Antibody Fv variants against an Elizabethkingia GIY-YIG domain-containing protein

Target sequence: MKLVSGIYIFYCSVTKDVFIDASVIVRQKIKHHIRMLKAGAHSNKELQDLYNTYGAATIHFEIVDRSEEQFHAEKLKEIQEELKAKKL

Starting Fv: VH: QVQLQQSGPRLVRPSQTLSLTCAISGDSRGSLSVAWSWIRQSPSRGLEWLGRTYYKSSWQNDYAVSVKSRITVNPDTSRNQFTLQLNSVTPEDTALYYCARSYIFLSSLREFPFPYWGQGTLVTVSS VL: QSALTQPASVSGSPGQSITISCTGTSSNIGGQDYVNWYQQHPDKAPKVLLYENKPATSGVSSRFSGSKSGNTASLTISGLQAEDQADYHCSSYASGNTVVFGGGTKLTVL

Predicted structure:
Amino acid sequence: MKLVSGIYIFYCSVTKDVFIDASVIVRQKIKHHIRMLKAGAHSNKELQDLYNTYGAATIHFEIVDRSEEQFHAEKLKEIQEELKAKKL
Amino acid sequence: QVQLQQSGPRLVRPSQTLSLTCAISGDSRGSLSVAWSWIRQSPSRGLEWLGRTYYKSSWQNDYAVSVKSRITVNPDTSRNQFTLQLNSVTPEDTALYYCARSYIFLSSLREFPFPYWGQGTLVTVSS
Amino acid sequence: QSALTQPASVSGSPGQSITISCTGTSSNIGGQDYVNWYQQHPDKAPKVLLYENKPATSGVSSRFSGSKSGNTASLTISGLQAEDQADYHCSSYASGNTVVFGGGTKLTVL
Repeated sequence: MKLVSGIYIFYCSVTKDVFIDASVIVRQKIKHHIRMLKAGAHSNKELQDLYNTYGAATIHFEIVDRSEEQFHAEKLKEIQEELKAKKL
Repeated sequence: QVQLQQSGPRLVRPSQTLSLTCAISGDSRGSLSVAWSWIRQSPSRGLEWLGRTYYKSSWQNDYAVSVKSRITVNPDTSRNQFTLQLNSVTPEDTALYYCARSYIFLSSLREFPFPYWGQGTLVTVSS
Repeated sequence: QSALTQPASVSGSPGQSITISCTGTSSNIGGQDYVNWYQQHPDKAPKVLLYENKPATSGVSSRFSGSKSGNTASLTISGLQAEDQADYHCSSYASGNTVVFGGGTKLTVL
């Protein structure tokens, strides 16, 4: 089983903008976001604009918390406030 | 909300080891993607970062060059605490000691710089 | 001796702009893209003001801005207010993923 449940971020190393979400399938979600950014079709316009403007090498991702779904709302709120993150 | 509570002796004799503990409450992330740090402040040197610990595959430490030979920062995840040990202290180690907790970006090892601080512990090193 | 050099004090009148400098070397500020800034009121822990030249929290006023050129970073406070009277510290990453601070600058609002 390769499923990871928790909180993950994307961030731009140039602007320091952080984008955050929760998922029970974090690795699959991260792969999806990367595919959409490469295709120029990501639903988050701001993240797509950063990717296009500063280049793929400036956009990073990390899993920042591992937790079961029942804890996602609480943890997402806490981490989003700490990092001043935007919703993905 | 995340809160840091410091404890430890406020008077330490020269040549002894200074030991402080920082207990973290209200932090649902535990040790994942966080760094636990010690910083001190004195009138003569201002703020001085001493070192940190964080988890990436195993517990890692980074220490300031000035104290690297004398410092140890130890995590205690079971109690959500971390400690500072500073060996062979002299009066120049007299300072207000702070613990801090921050998010660390594991890809870069850079932190969101110290949004949560303990209350501070004034430690005097004197005979 | 602090690794980064700041003026010991600066002063300004309400409504004015002031700038606080922070100078290091190629092994710290010069080798980094950004510097961080902290505000510290008496008897309180430092508070993150700017993270990589951006406001560290939504509560940080747009009157605070940062810049960096070579080995020198600057904090500019525009529209100076009485509550800005505080100590200001800069910090930078240095070799080996370590952190260095400036000696601090006392801002007096006259």

The target was a GIY-YIG domain-containing protein from Elizabethkingia. The starting Fv covered strand residues I9, Y11, K16, V18, E62, V64 and R66, along with helix residues E82 and L83. CDR-H3 made most of the contacts, with CDR-H1 beside R66 and the light chain beside K16. All structures and binding effects described here were computed rather than measured. Binder residues carry the prefix H: (heavy chain) or L: (light chain), and target residues carry none. Numbering is sequential along each chain and follows no antibody scheme.

Mutant 1. H:R101P replaced a CDR-H3 arginine that formed a salt bridge with target E82. The prediction was that, if edited in this way, the binder would bind far less strongly than the starting design, which remained the running best. No reliable pose was obtained. Proline cannot pair with a carboxylate and also restricts the backbone, and either effect may have contributed.

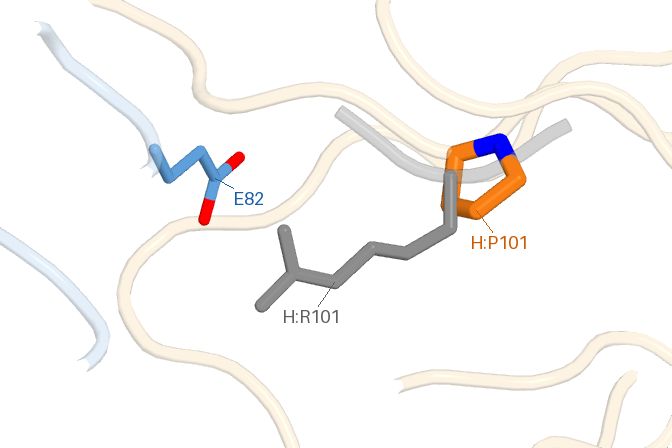
H:R101P overlaid on the starting pose near target E82, with the old side chain in gray, the new one in orange and the target in blue. Here and below, any dashes link polar atoms that lie close in one sampled model; only those that persist from model to model count as bonds in the text.

Mutant 2. H:Y103L changed a CDR-H3 tyrosine that hydrogen-bonded to E62 and lay against V64 and L83. Should the binder carry this leucine, its affinity was expected to fall, and the substitution was not kept. The mutant could not be placed with confidence. Leucine preserves hydrophobicity, so the loss may reflect the missing hydroxyl or the flat ring that carried it.

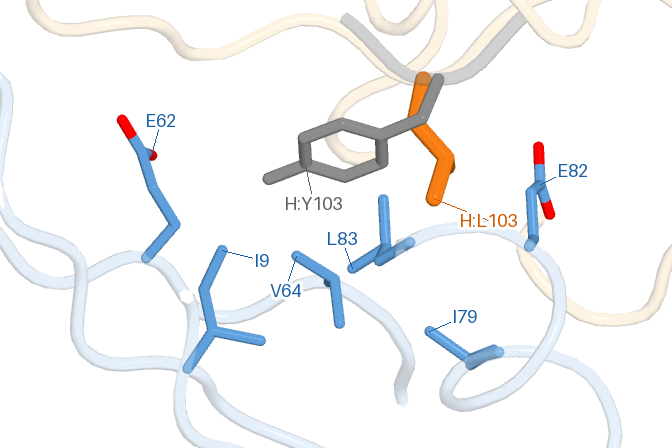
H:Y103L with target I9, E62, V64, I79, E82 and L83.

Mutant 3. H:L32Y enlarged a CDR-H1 leucine that rested against R66. Computationally, this mutant bound unfavorably compared with the running best and was set aside. Its pose was uncertain. Although tyrosine can stack with arginine, the larger ring may have fitted this edge of the site poorly.

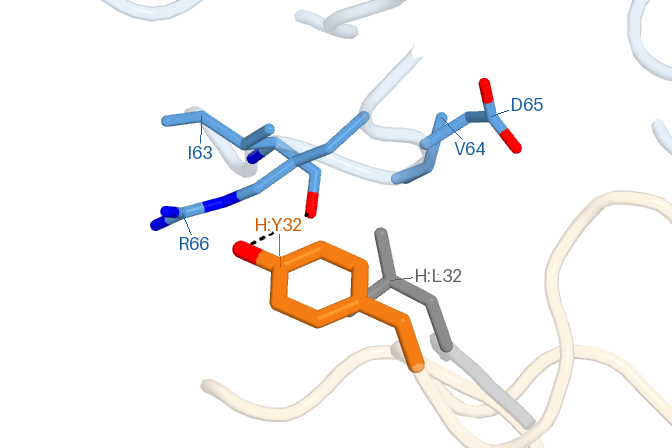
H:L32Y beside target I63, V64, D65 and R66.

Mutant 4. H:S33K replaced the next CDR-H1 residue, a serine that only grazed I63 and V64. When lysine was introduced, predicted affinity fell, so serine was retained. The new contacts could not be assigned. A long, charged side chain may have been hard to accommodate here, even with acidic E62 nearby.

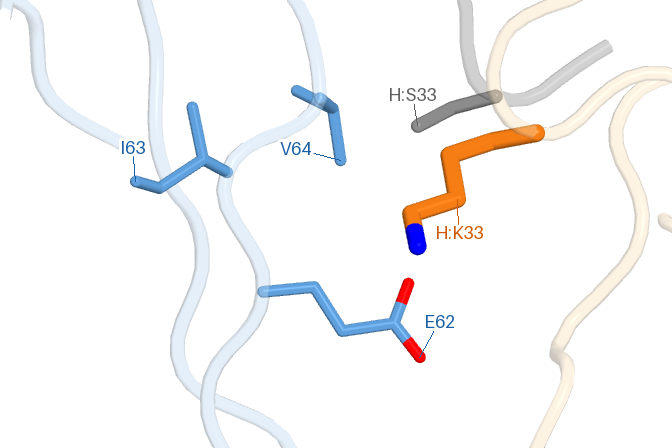
H:S33K near target E62, I63 and V64.

Mutant 5. H:S107R altered a CDR-H3 serine that hydrogen-bonded to Y11 through its side chain and to E62 through its backbone. With arginine in place, modelled binding was reduced, and the mutant was dropped. No dependable geometry emerged. The substitution removed a short hydrogen-bonding group, and the added bulk may have pushed the loop away from the strands.

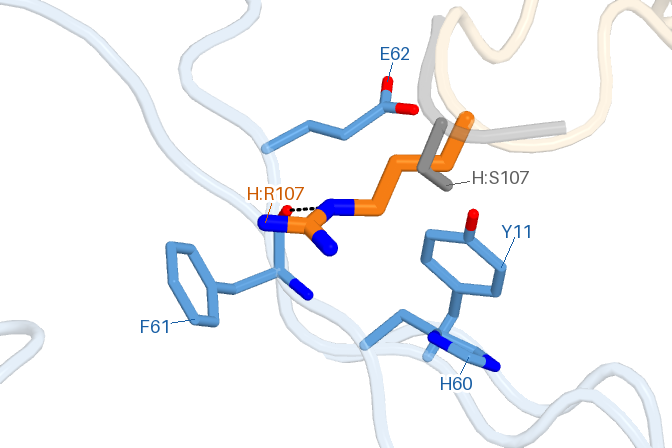
H:S107R with target Y11, H60, F61 and E62.

Mutant 6. H:R101H put histidine in place of the arginine paired with E82. If so edited, the binder was predicted to bind far less strongly, and arginine stayed. The binding mode was unresolved. Histidine is shorter and mostly uncharged at neutral pH, and it lacks proline's backbone constraint, so the lost salt bridge was the likeliest cause common to both mutants at this position.

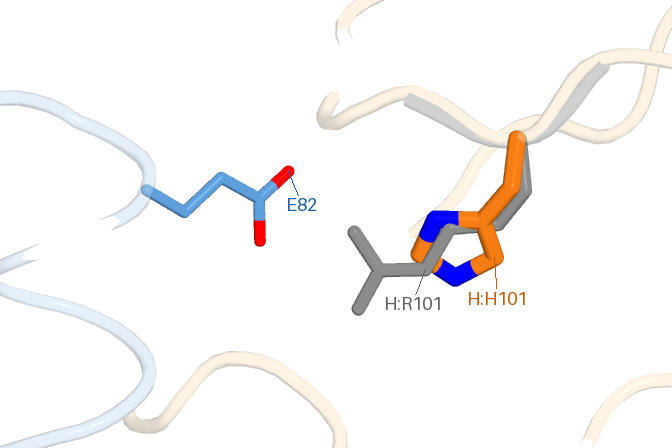
H:R101H overlaid on the starting pose beside target E82.

Mutant 7. L:K54T changed a CDR-L2 lysine that had no persistent contact with the target. Should the binder carry threonine here, its computed affinity would fall, so the running best was unchanged. The mutant gave no trustworthy pose, and the contacts did not explain the loss.

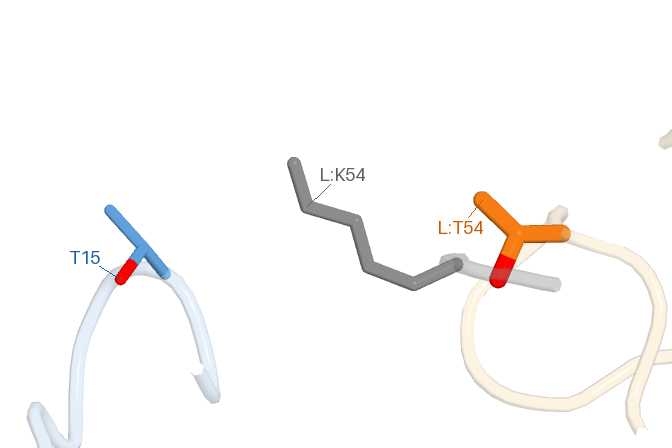
L:K54T with target T15.

Mutant 8. H:R29V replaced a CDR-H1 arginine in marginal contact with D65. In the computation, the valine mutant bound much less favorably than the running best and was discarded. Its placement was uncertain. So slight a contact hardly accounted for the effect, although the arginine may have offered longer-range attraction to this acidic surface or supported the shape of its own loop.

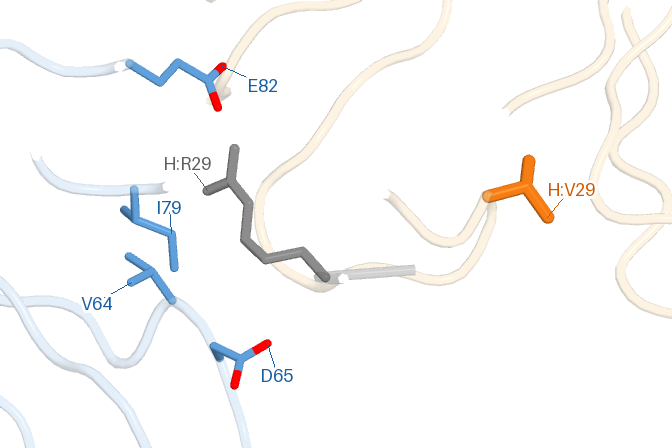
H:R29V overlaid on the starting pose with target V64, D65, I79 and E82.

Mutant 9. H:Y103V shortened the CDR-H3 residue that reached E62, V64 and L83. When valine was put in, predicted affinity dropped, and tyrosine was kept. The complex could not be modelled reliably. Together with mutant 2, this suggested that an aliphatic side chain could not replace tyrosine's combination of reach, aromatic surface and hydrogen bonding.

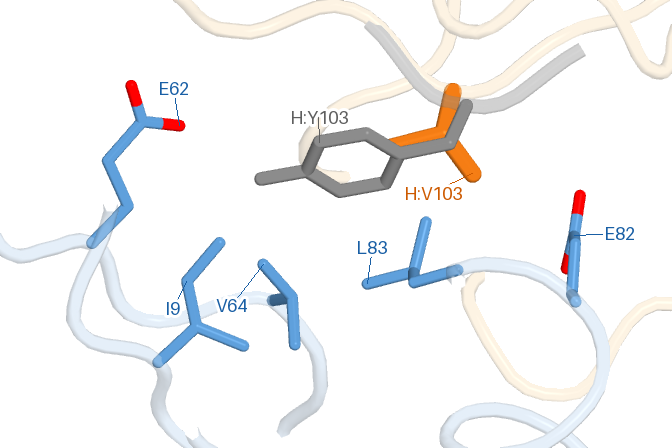
H:Y103V with target I9, E62, V64, E82 and L83.

Mutant 10. H:F105Q replaced a CDR-H3 phenylalanine seated against I9, Y11 and V18. With this substitution applied, predicted binding was greatly reduced, and it was not carried forward. No well-defined pose was found. Those target residues form a largely nonpolar patch, where an amide would probably shed water without finding compensating hydrogen bonds.

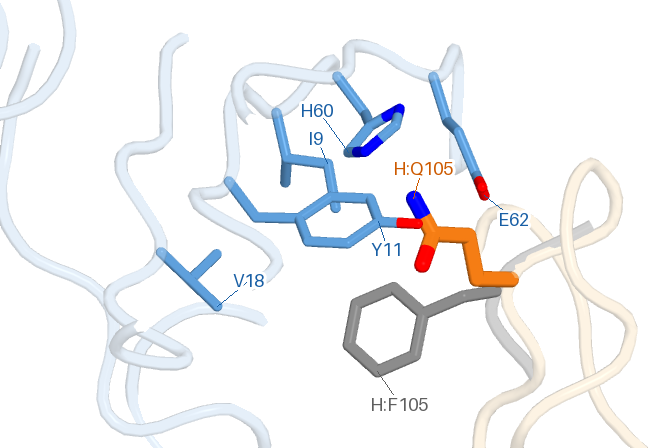
H:F105Q overlaid on the starting pose with target I9, Y11, V18, H60 and E62.

Mutant 11. H:P115H changed a proline near the end of CDR-H3 that only brushed E82. If given this histidine, the binder was predicted to bind more strongly, and the mutant became the running best. H:H115 packed against E82. Elsewhere, H:L32 gained contact with I63, H:F105 reached L83, and H:R110 hydrogen-bonded to the backbone of K16. The hydrogen bond from H:S107 to Y11 was lost, as was the packing of L:Y34 and L:E52 against K16. The gain may therefore have come from the fit of the imidazole ring beside E82, from a wider resettling of the interface once proline was removed, or from both.

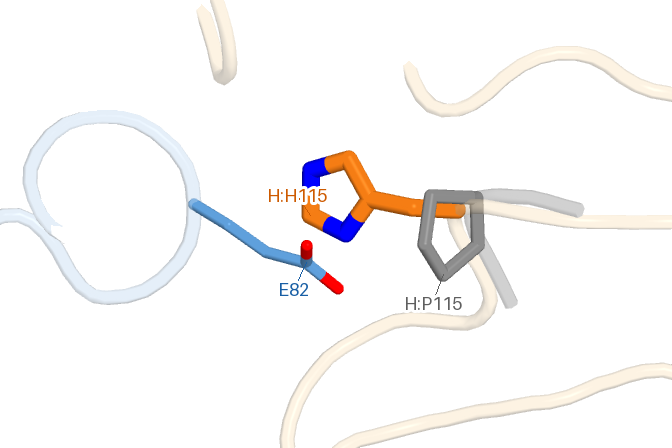
H:P115H beside target E82, with the previous binder overlaid on the mutant's pose.

Mutant 12. H:F105V trimmed the phenylalanine that now touched I9, Y11, V18 and L83. Should the binder carry valine, its affinity was expected to hold about steady, and the running best was not replaced. H:V105 kept only the contact with Y11, while H:S33 came to rest against V64. Set beside the glutamine result, obtained before H:P115H, this suggested that nonpolar character mattered more here than an aromatic ring.

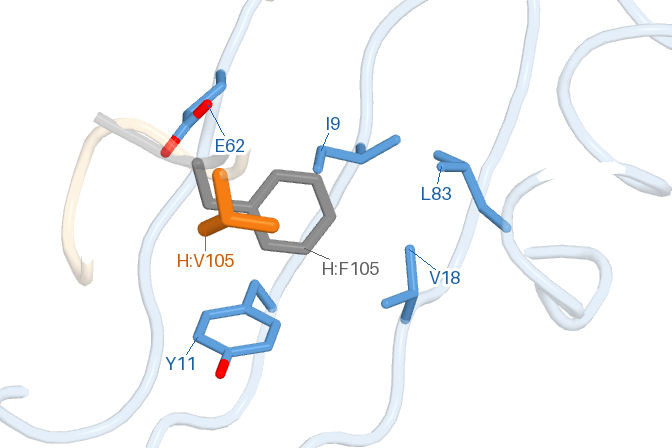
H:F105V with target I9, Y11, V18, E62 and L83.

Mutant 13. L:T57A reduced a CDR-L2 threonine that lay against helix residue E81. Computationally, the mutant bound comparably to the running best and was not adopted. Alanine scarcely reached E81, but H:L32 gained packing with D65 and H:S33 with V64. Either the threonine contact contributed little or these heavy-chain contacts offset its loss.

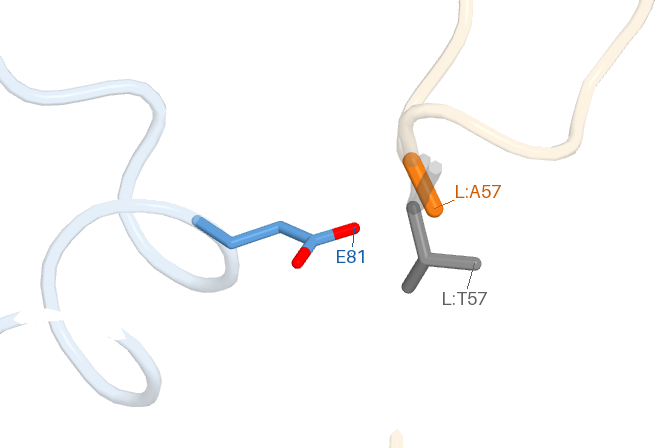
L:T57A beside target E81.

Mutant 14. H:H115N replaced the histidine lying against E82. When asparagine was introduced, predicted affinity fell, so histidine remained. H:N115 still packed against E82 and also hydrogen-bonded to it. H:S31 gained backbone and side-chain hydrogen bonds to D65, and H:S33 met V64, whereas H:R110 lost its bond to the K16 backbone. That loss, or the absence of the ring, may have outweighed the new hydrogen bonds, which often add little when water can make them equally well.

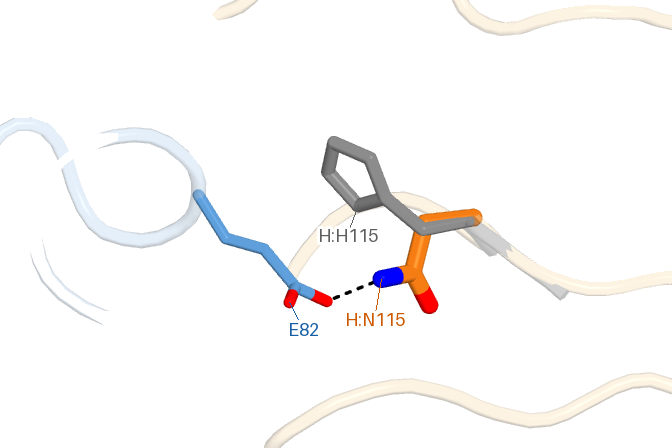
H:H115N beside target E82.

Mutant 15. L:S58R changed a CDR-L2 serine whose backbone and hydroxyl both hydrogen-bonded to E81. With arginine in place, modelled binding was roughly maintained, and serine was kept. L:R58 preserved the backbone bond and formed a salt bridge with E81, but it also approached the positively charged K77. The attraction and repulsion may have largely cancelled.

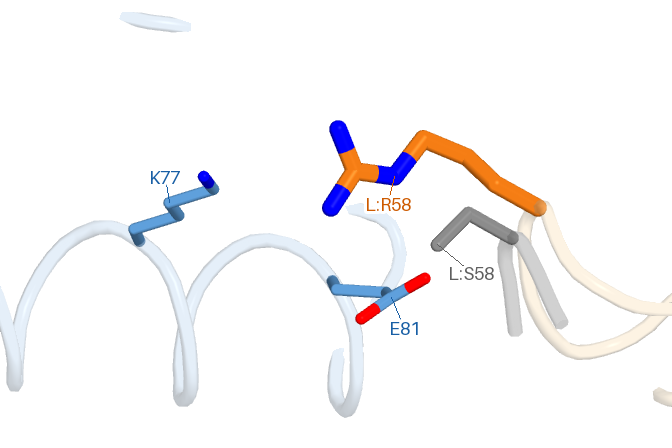
L:S58R with target K77 and E81.

Mutant 16. H:F105L substituted leucine for the phenylalanine contacting I9, Y11, V18 and L83. If edited thus, the binder was predicted to bind more strongly, and this mutant, which also carried H:P115H, became the running best. H:L105 packed against Y11, and H:S33 gained contact with V64. Valine had given the same contacts, so these alone did not explain the improvement. Leucine may have offered more nonpolar reach than valine while fitting more easily than phenylalanine.

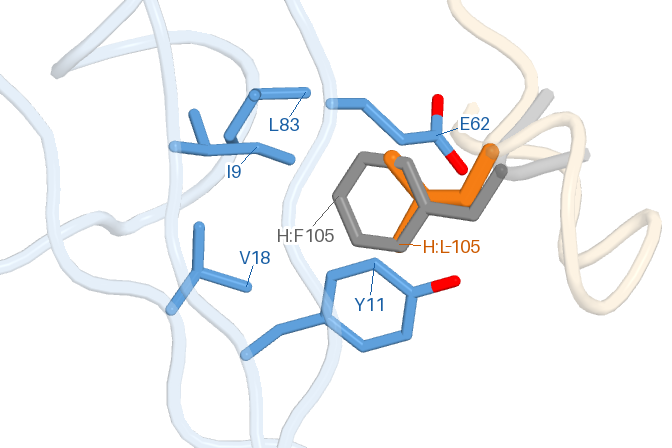
H:F105L with target I9, Y11, V18, E62 and L83.

Mutant 17. H:L106F enlarged the adjacent CDR-H3 leucine, whose backbone hydrogen-bonded to E62. Should the binder carry this phenylalanine, its predicted affinity would fall, and the substitution was left out. H:F106 kept the backbone bond and added packing against E62, but H:S107 lost its own backbone bond to that residue. The ring may have displaced the loop, trading a polar interaction for a less useful contact with a charged side chain.

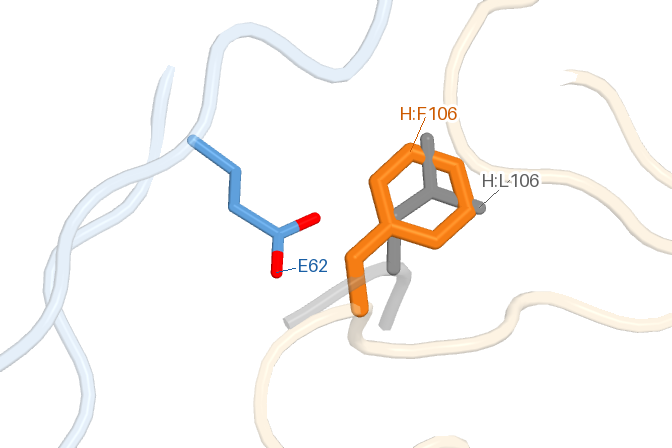
H:L106F beside target E62.

Mutant 18. H:S108T added a methyl group to a CDR-H3 serine that lightly touched Y11. Computationally, this mutant bound favorably compared with the running best and replaced it. H:T108 made only glancing contacts with Y11, S13 and H60. Its neighbor H:S107, however, exchanged its backbone hydrogen bond to E62 for one to Y11 and gained packing against H60. The benefit was probably indirect, with the β-branched threonine favoring a loop conformation better matched to the strands.

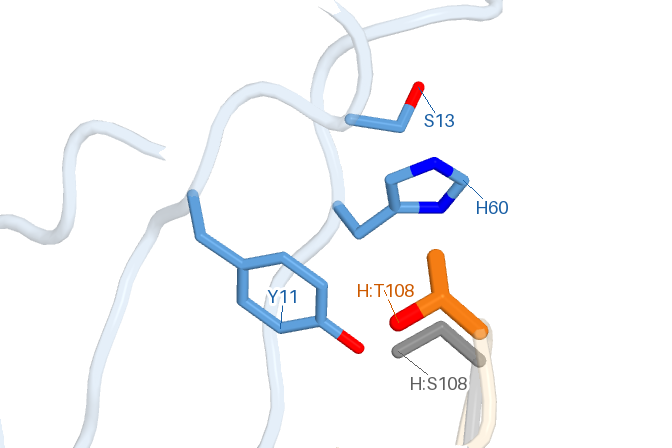
H:S108T with target Y11, S13 and H60.

The best design overall was H:F105L/H:S108T/H:P115H. Its predicted binding ranked far above that of the starting Fv, and its interface was modelled with confidence.

Final Fv: VH: QVQLQQSGPRLVRPSQTLSLTCAISGDSRGSLSVAWSWIRQSPSRGLEWLGRTYYKSSWQNDYAVSVKSRITVNPDTSRNQFTLQLNSVTPEDTALYYCARSYILLSTLREFPFHYWGQGTLVTVSS VL: QSALTQPASVSGSPGQSITISCTGTSSNIGGQDYVNWYQQHPDKAPKVLLYENKPATSGVSSRFSGSKSGNTASLTISGLQAEDQADYHCSSYASGNTVVFGGGTKLTVL

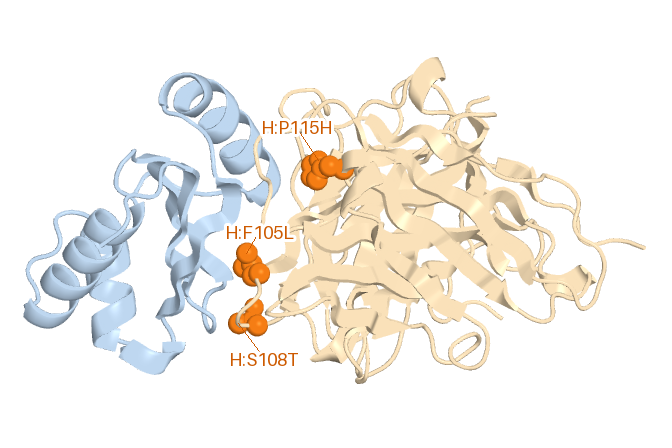
The final complex, with the target in pale blue, the binder in pale orange and the side chains that differ from the start as orange spheres.

Along the target's helical surface, the predictions favored a long cationic side chain at H:101 to pair with E82 and a histidine at H:115 to lie against the same glutamate. Tyrosine was preferred at H:103, where it finally rested against I79, E82 and L83. The final model also paired H:D27 with K75, H:Y116 with E78 and H:F112 with L83, although these positions were not varied. Near E81, alanine at L:57 and arginine at L:58 were each tolerated without benefit.

On the strands, the predictions favored a medium-sized nonpolar residue at H:105 against Y11, with leucine the best of those tried. It was followed by leucine at H:106, holding E62 through its backbone, and by the small hydroxyl-bearing H:S107 and H:T108 near Y11 and H60. In CDR-H1, they favored arginine at H:29, with leucine at H:32 and serine at H:33 along the strand from E62 to R66. The changes most to be avoided were removing the arginine at H:101 or H:29 and placing a polar amide at H:105. The predictions also disfavored aliphatic replacements at H:103, asparagine at H:115, threonine at L:54, and the bulkier side chains tried at H:32, H:33, H:106 and H:107.